The target was the small subunit of molybdopterin converting factor from Cohaesibacter.

Target sequence: MNITIQCFGAFRPFGEALLISVSHGATVADLHGLFLKKLKEIDPSFDNPILIDNSRFATETTLLASSTLLEEGMQLAVIPPVSGG

Starting nanobody, numbered sequentially: EVQLVESGGGLVQPGGSLRLSCAASGRTSSIFAMAWFRQAPGQEREFVAGIILEYGYTLYADSVRGRFTNSRDNSKNTLYLQMNSLRAEDTAVYYCAAIGERFEESDDLLELVDYWGQGTLVTVSS

The two are predicted to dock like this:
């Protein structure tokens, strides 16, 4: 199944939006690894999984917990942290 | 700490409009998102609209999408809620809320709120 992720901040150079293929039953937690993989396909030098782990995924109505199941055709935003902490 | 002060509530006829304001002060640099919630008598507080401040990403409850619009001024310290096409069911106390950088992971935005305003009453009455 496919989901679309709108990119902000540090993720913007990879595209305004990215299409990610995920397995049925995948959660937002599973998306962290899949998103990293997608970014590395676009830029093989990307190696910052902590940036993704510190980011939040959102729908049009809420911020998502890591345990939330992904659904076909879901339109998400990935919101990176503002500071490197 | 953060202080939130709402204003703009009042009595309005069905089909009318109001604009609510929320002024934030204090340690506002720690705010990740701001939001409006509302509570009608005998009901739990419910999410209305939100904005993630750094990127301007807006979120809306389905019941208000297309009728209510979040915006903010250039200072990033004042959040507005433009409410159009008001209905009797929109009658409630409206609360401004702030979500900090350190918050619990939850699908329920209410659980993520760190700071609340005092509330401003909106009455939609024929």
């Amino acid at each position: 199944m496919n989901i679309t992720i709108q990119c902000f901040g540090a993720f913007r150079p990879f595209g305004e939006a990215l299409l990610i293929s995920v397995s049925h039953g995948a959660t937002v937690a599973d998306l962290h690894g899949l998103f990293l993989k997608k970014l590395k396909e676009i830029d093989p030098s990307f190696d910052n999984p902590i940036l993704i782990d510190n980011s939040r995924f959102a729908t049009e109505t809420t911020l998502l917990a890591s345990s939330t199941l992904l659904e076909e055709g879901m339109q998400l935003a990935v919101i990176p942290p503002v500071s490197g902490g | 700490e953060v202080q939130l002060v709402e204003s703009g509530g009042g009595l309005v006829q069905p089909g009318g409009s109001l604009r609510l304001s929320c002024a934030a002060s204090g340690r506002t640099s720690s705010i990740f998102a701001m939001a409006w919630f509302r509570q009608a008598p005998g009901q739990e507080r419910e999410f209305v609209a939100g904005i993630i401040l750094e990127y301007g990403y807006t979120l809306y409850a389905d019941s208000v999408r297309g009728r209510f619009t979040n915006s903010r001024d250039n200072s990033k310290n004042t959040l507005y809620l433009q409410m159009n096409s008001l209905r009797a069911e929109d009658t409630a106390v409206y609360y401004c809320a702030a979500i900090g950088e350190r918050f619990e992971e939850s699908d329920d935005l209410l659980e993520l709120v760190d700071y609340w305003g005092q509330g401003t009453l909106v009455t939609v009455s024929s």

All structures and outcomes here were computed, so every statement about binding is a prediction from a modelled interface, not a measurement.

## Step 1: CDR1 and CDR2

With p.Phe32Thr, p.Tyr55Phe, p.Tyr57Leu and p.Leu59Gly, the nanobody was predicted to bind far more weakly than the starting parent sequence. The three original aromatic rings had all packed against target Ile79, both tyrosines also against target Phe8, and binder Leu59 against target Glu60, Thr61 and Thr62. The variant had no reliable pose, perhaps because so much packing surface was removed.

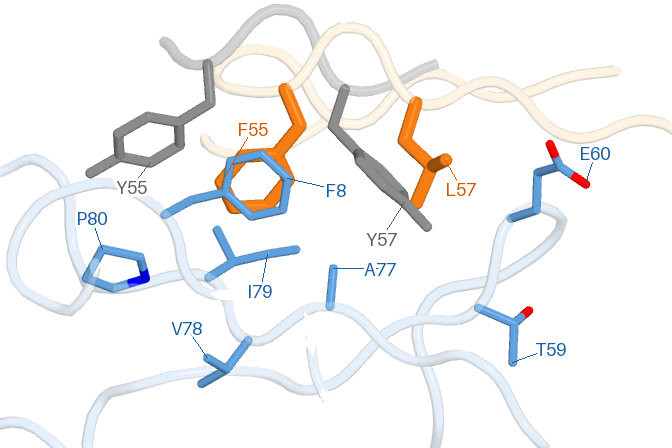
Changes p.Tyr55Phe and p.Tyr57Leu (old side chains gray, new orange) near target Phe8, Thr59 and Ile79 (blue). In every panel, a dashed line is a polar contact in that particular model; the description keeps to bonds found in a majority of the models.

## Step 2: Positions 58 and 103

The changes p.Thr58Lys and p.Phe103Leu left predicted binding essentially unchanged and were not kept. Either residue at binder position 58 only grazed target Glu60. Binder Phe103 had packed against target Arg56 and Leu63, whereas leucine found no steady partner, suggesting that this packing was dispensable.

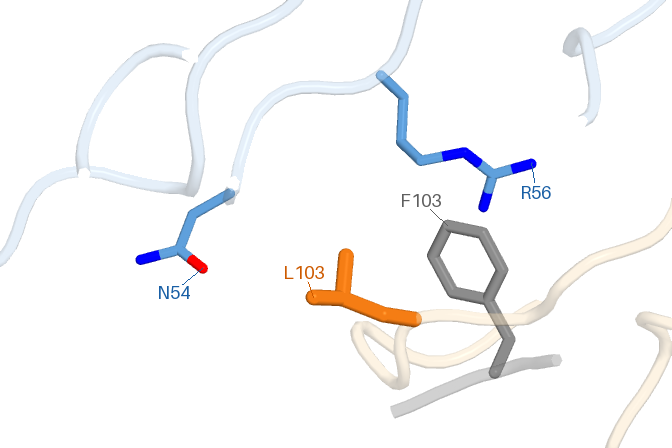
Change p.Phe103Leu near target Asn54 and Arg56, with the old binder laid onto the new pose.

## Step 3: Positions 33 and 105

A variant carrying p.Ala33Val and p.Glu105Asp was predicted to bind more tightly and became the parent sequence. Binder Asp105 retained the hydrogen bonds to target Ser66 and added packing against target Ala65 and Ser66, although two contacts elsewhere were lost. Binder position 33 had no steady target contact, but an indirect contribution remained possible.

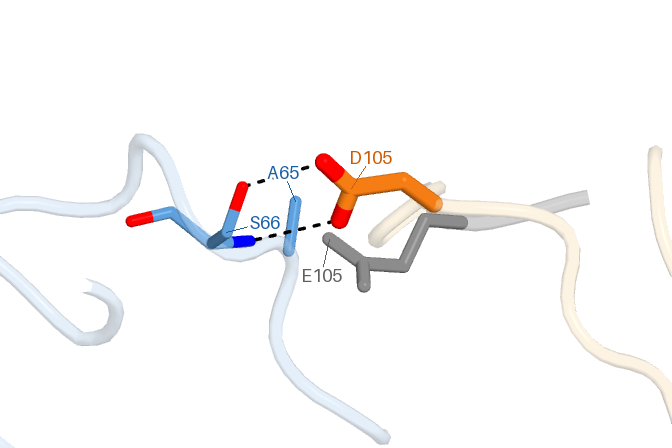
Change p.Glu105Asp beside target Ala65 and Ser66.

## Step 4: The start of CDR3

Together, p.Gly100Thr, p.Arg102Gln, p.Phe103Leu and p.Glu104Ala were predicted to tighten binding, and all were carried forward. Binder Arg102 had lacked steady contacts, but Gln102 hydrogen-bonded to the backbone of target Ile79, Pro80 and Val82. The backbones of binder Gln102 and Ala104 bonded to target Arg56, binder Leu103 packed against target Asn54, and binder Thr100 made no steady contact. A neutral amide may suit this site beside an arginine, though no single change could be credited.

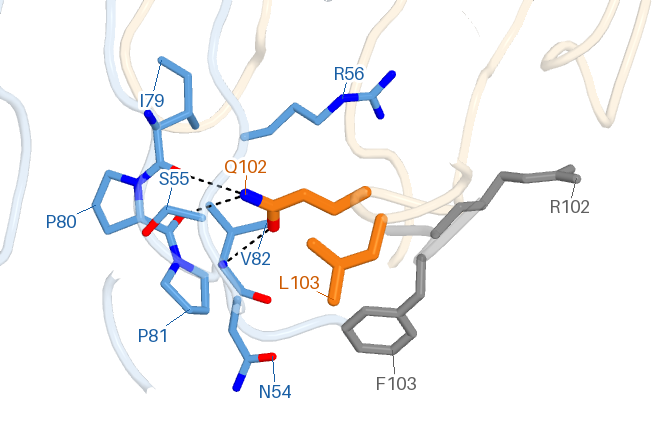
Changes p.Arg102Gln and p.Phe103Leu near target Asn54, Arg56, Ile79, Pro80 and Val82.

## Step 5: All three CDRs

The combination p.Ser29Ala, p.Phe32Ile, p.Leu59Met and p.Leu109Phe was predicted to bind more weakly than the parent sequence. Binder Met59 kept leucine's partners and Phe109 added target Thr62, but Ile32 lost the ring's packing against target Leu63 and Ile79. Binder Ala29 lost one hydrogen bond and Gln102 most of its network, which plausibly outweighed the gains.

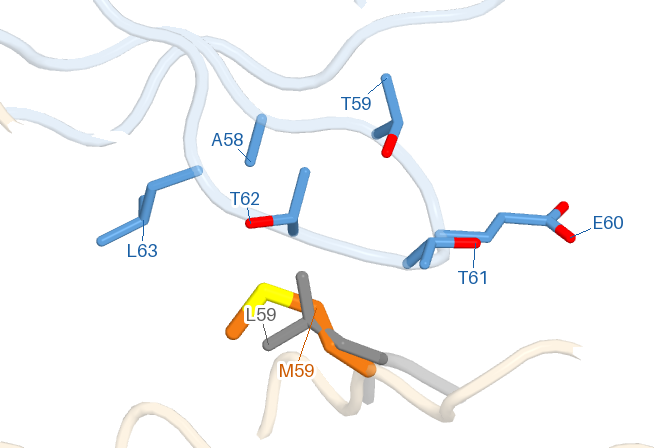
Change p.Leu59Met beside target Glu60, Thr61 and Thr62.

## Step 6: Positions 55 and 59

After p.Tyr55His and p.Leu59Asn, predicted binding was far weaker, and no dependable pose emerged. Binder Tyr55 had covered target Phe8, Gly9, Ile79, Pro80 and Val82, a largely nonpolar patch that a smaller, polar ring probably suited poorly. Binder Asn59 also replaced a nonpolar packing side chain with an amide.

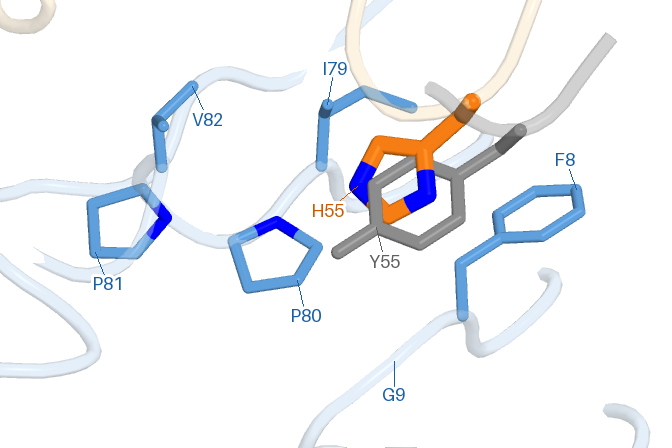
Change p.Tyr55His near target Phe8, Ile79, Pro80 and Val82.

## Step 7: Positions 59, 103 and 107

The design with p.Leu59Gln, p.Leu103Ser and p.Asp107Met was predicted to bind far more weakly. Binder Gln59 added hydrogen bonds to the backbone of target Thr59 and Thr62, and binder Met107 found new packing partners, while Ser103 lost target Asn54. The contacts did not explain so large a drop, although burying an amide can cost more than its bonds repay.

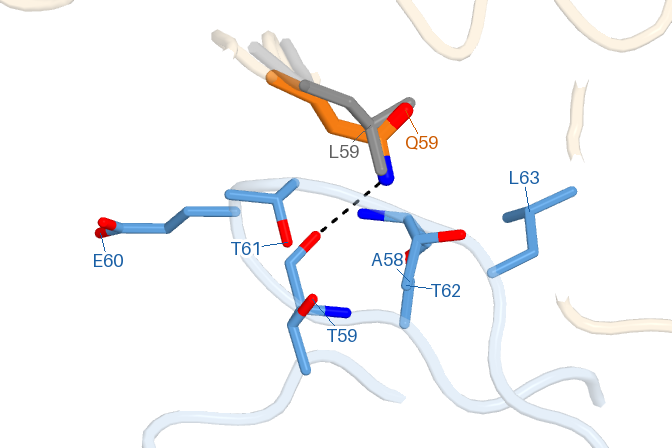
Change p.Leu59Gln near target Thr59, Glu60, Thr61 and Thr62.

## Step 8: Positions 29, 30, 59 and 106

Much weaker binding was predicted for p.Ser29His, p.Ser30Asn, p.Leu59Ala and p.Ser106Arg. Binder His29 lost the hydrogen bonds to target Gly85, and binder Ala59 exchanged target Thr62 for Leu63. Binder positions 102 and 106 both lost their backbone bonds to target Arg56, possibly because the new arginine brought like charges together.

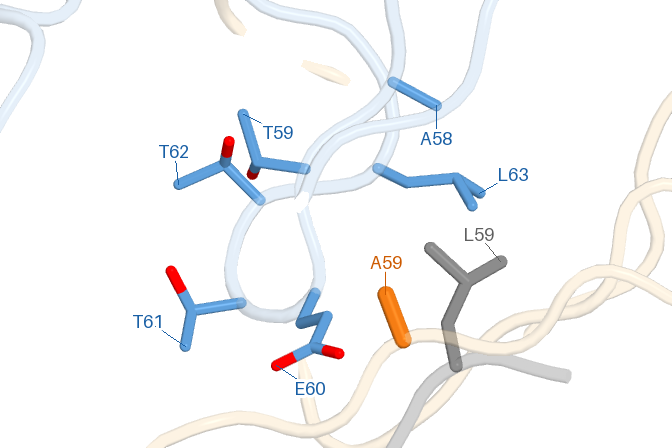
Change p.Leu59Ala beside target Glu60, Thr61, Thr62 and Leu63.

## Step 9: Positions 106 and 112

The pair p.Ser106Asn and p.Leu112Phe was predicted to weaken binding. Binder Asn106 preserved the backbone bond to target Arg56, and Phe112, like leucine, hardly reached the target. Binder Arg65 lost its hydrogen bond to the backbone of target Glu60, but the local contacts offered little explanation.

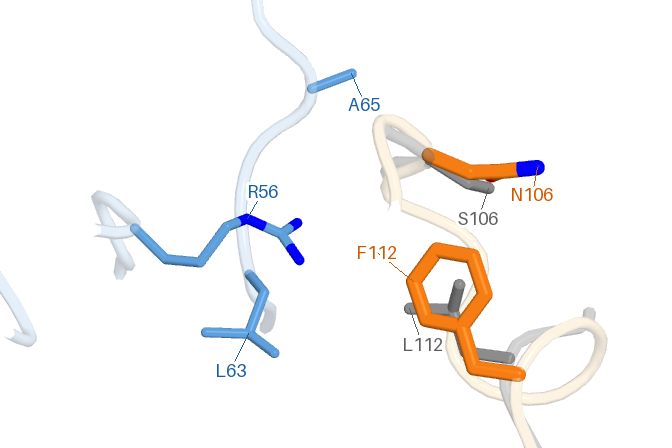
Changes p.Ser106Asn and p.Leu112Phe near target Arg56, Leu63 and Ala65.

## Step 10: Positions 30, 54, 55 and 105

Introducing p.Ser30Tyr, p.Glu54Leu, p.Tyr55Ile and p.Asp105Gly gave a design predicted to bind far more weakly. Binder Ile55 reached only target Phe8 and Ile79, and binder Leu54 lost glutamate's packing against target Val82. Binder Gly105 no longer bonded to target Ser66, so both packing and polar anchoring seemed to suffer.

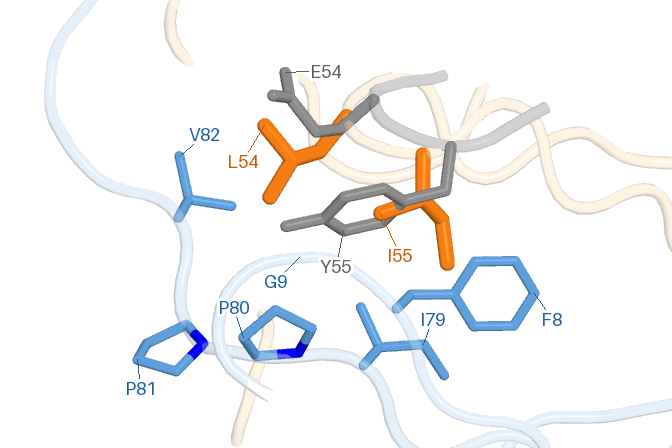
Changes p.Tyr55Ile and p.Glu54Leu near target Phe8, Ile79, Pro80 and Val82.

## Step 11: Positions 57, 104 and 107

With p.Tyr57Gly, p.Ala104Tyr and p.Asp107Ser, binding was predicted to be much weaker, and the pose was uncertain. Binder Tyr57 had packed against target Phe8, Thr59 and Ala77, which glycine had no side chain to do. The other two changes may have disturbed backbone bonds to target Arg56 and Thr62.

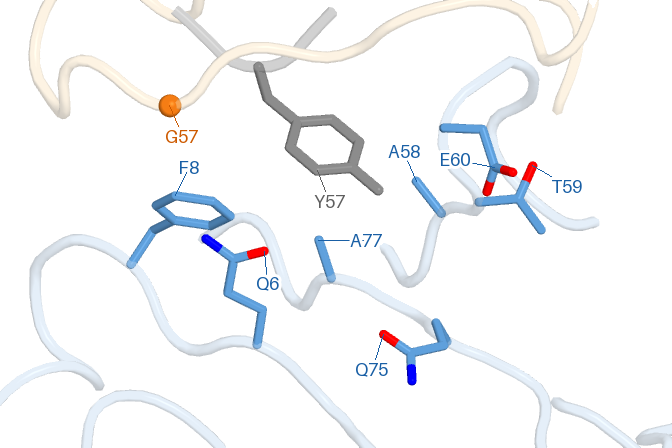
Change p.Tyr57Gly near target Phe8, Thr59 and Ala77.

## Step 12: Positions 102 and 109

The variant with p.Gln102Tyr and p.Leu109Asn was predicted to bind more weakly. Binder Tyr102 retained none of glutamine's hydrogen bonds, perhaps because its ring did not fit. Binder Asn109 traded packing against target Leu63 for bonds to the backbone of target Thr61 and Leu63, apparently without making up the loss.

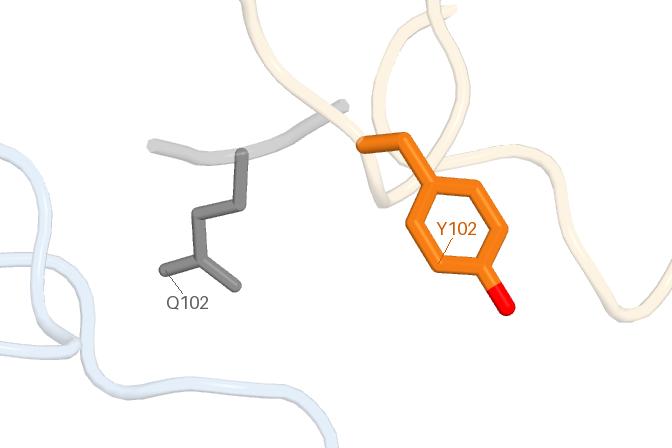
Change p.Gln102Tyr, with the old binder laid onto the new pose and no target residue close enough to draw.

## Step 13: Positions 55 and 107

Predicted binding weakened with p.Tyr55Ser and p.Asp107Glu. Binder Ser55 touched only target Phe8, leaving the rest of tyrosine's patch. The longer binder Glu107 gained hydrogen bonds to target Ala65 and Thr68, which may have softened the loss.

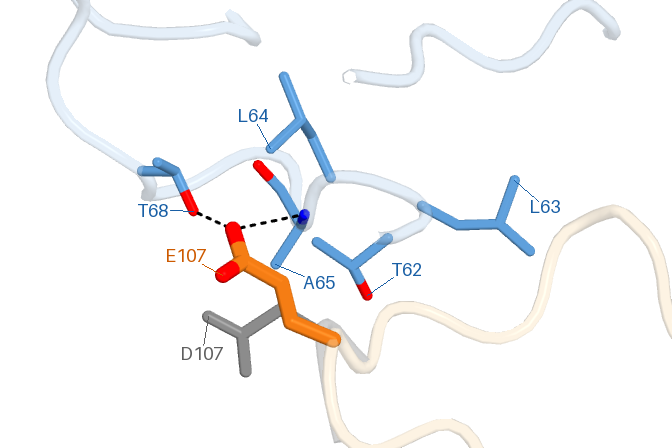
Change p.Asp107Glu near target Thr62, Leu64, Ala65 and Thr68.

## Step 14: Positions 103 and 105

Combining p.Leu103Tyr and p.Asp105Glu produced a design predicted to bind more weakly. Binder Tyr103 still packed against target Asn54, and binder Glu105 still bonded to target Ser66. Binder positions 105 and 107 lost packing against target Ala65 while Asp107 gained a bond to target Thr68, leaving the cause unclear.

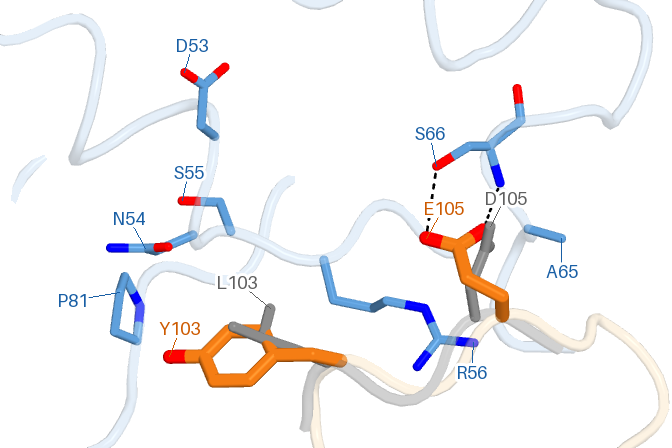
Changes p.Leu103Tyr and p.Asp105Glu near target Asn54, Ala65 and Ser66.

## Step 15: CDR2 and position 106

The set p.Tyr55Gly, p.Tyr57Arg, p.Leu59Trp and p.Ser106Gly was predicted to bind far more weakly and yielded no trustworthy pose. Both binder tyrosines that had covered target Phe8 were gone, and tryptophan may have crowded target Glu60 to Thr62.

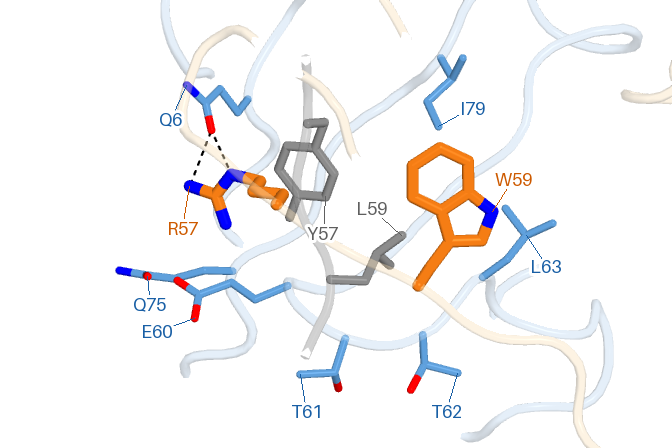
Changes p.Tyr57Arg and p.Leu59Trp near target Glu60, Thr61, Thr62 and Ile79.

## Step 16: Positions 53, 58 and 105

With p.Leu53Val, p.Thr58Lys and p.Asp105Glu, the nanobody was predicted to bind more tightly and became the parent sequence. Binder Val53 made no steady contact, and Lys58 only brushed target Glu60. Binder Glu105 kept one bond to target Ser66 and binder Asp107 gained one to target Thr68, but binder Tyr57 and Ala104 lost hydrogen bonds. The contacts did not explain the gain, and the glutamate had also appeared in step 14's weaker prediction.

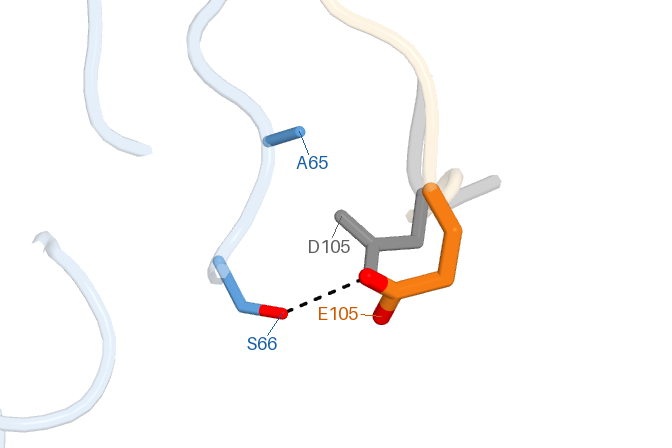
Change p.Asp105Glu beside target Ala65 and Ser66.

## Step 17: Positions 32, 55, 103 and 106

Far weaker binding was predicted after p.Phe32Tyr, p.Tyr55His, p.Leu103Phe and p.Ser106Gly, with no reliable pose. Binder Phe32 had rested on target Leu63, Ile79 and Val82, where an added hydroxyl might be unwelcome. Histidine at binder position 55 again accompanied loss of the pose, as in step 6.

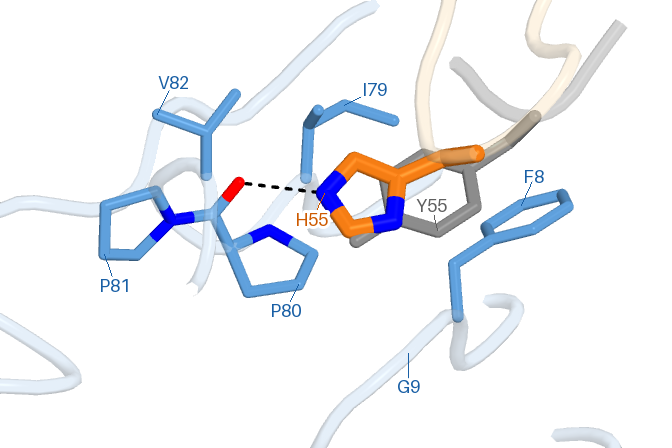
Change p.Tyr55His near target Phe8, Gly9, Ile79 and Pro80.

## Step 18: Positions 57 and 105

The changes p.Tyr57Ser and p.Glu105His were predicted to weaken binding greatly and left the pose unresolved. Binder Ser57 was probably too small to span target Phe8, Thr59 and Ala77, and binder His105 replaced the acid that had bonded to target Ser66.

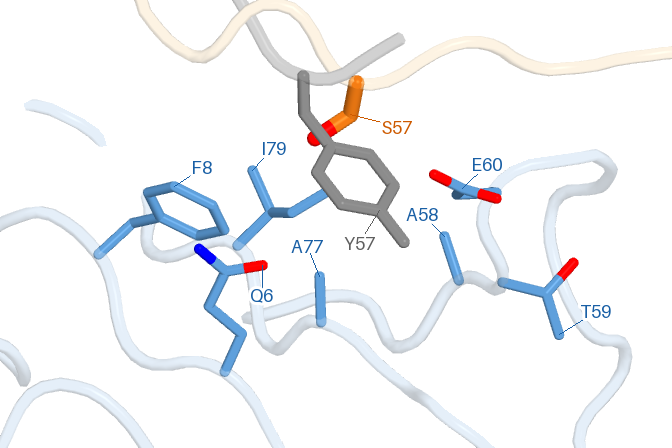
Change p.Tyr57Ser near target Phe8, Thr59 and Ala77.

## What the predictions favored

The best design came from step 16 and was predicted to bind far more tightly than the start, with a confidently modelled interface. It carried p.Ala33Val, p.Leu53Val, p.Thr58Lys, p.Gly100Thr, p.Arg102Gln, p.Phe103Leu and p.Glu104Ala, while position 105 had returned to glutamate.

Final sequence: EVQLVESGGGLVQPGGSLRLSCAASGRTSSIFVMAWFRQAPGQEREFVAGIIVEYGYKLYADSVRGRFTNSRDNSKNTLYLQMNSLRAEDTAVYYCAAITEQLAESDDLLELVDYWGQGTLVTVSS

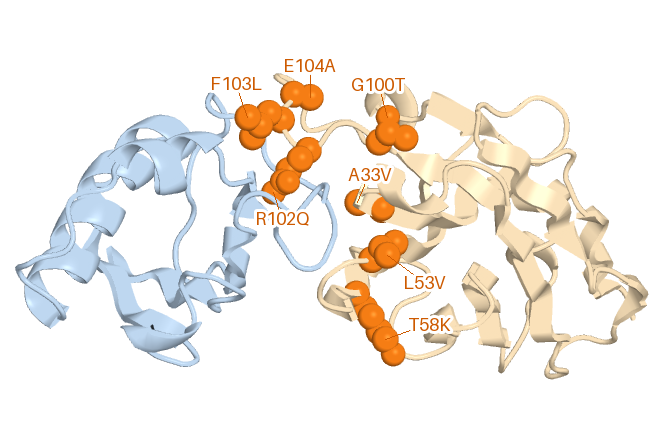
The whole final complex, with the target pale blue, the binder pale orange and side chains differing from the start as orange spheres.

Because changes always came in groups, each preference was an inference. The predictions favored aromatic binder residues Phe32, Tyr55 and Tyr57 over the nonpolar target surface of Phe8, Leu63, Ala77, Ile79, Pro80 and Val82. They also favored leucine at binder positions 59 and 109, against target residues 60 to 63, and at 103, against target Asn54.

Around this packing, the favored polar contacts were binder Gln102 with the target backbone at Ile79, Pro80 and Val82, small binder Ser106 with target Arg56, and binder acids at 105 and 107 with target Ser66 and Thr68. Binder framework residues Tyr60 and Arg65, never varied, held target Glu60.

The predictions argued against replacing either CDR2 tyrosine, making binder position 59 polar or very different in size, and placing bulky side chains at binder positions 102 or 106. Extra hydrogen bonds alone did not ensure tighter predicted binding.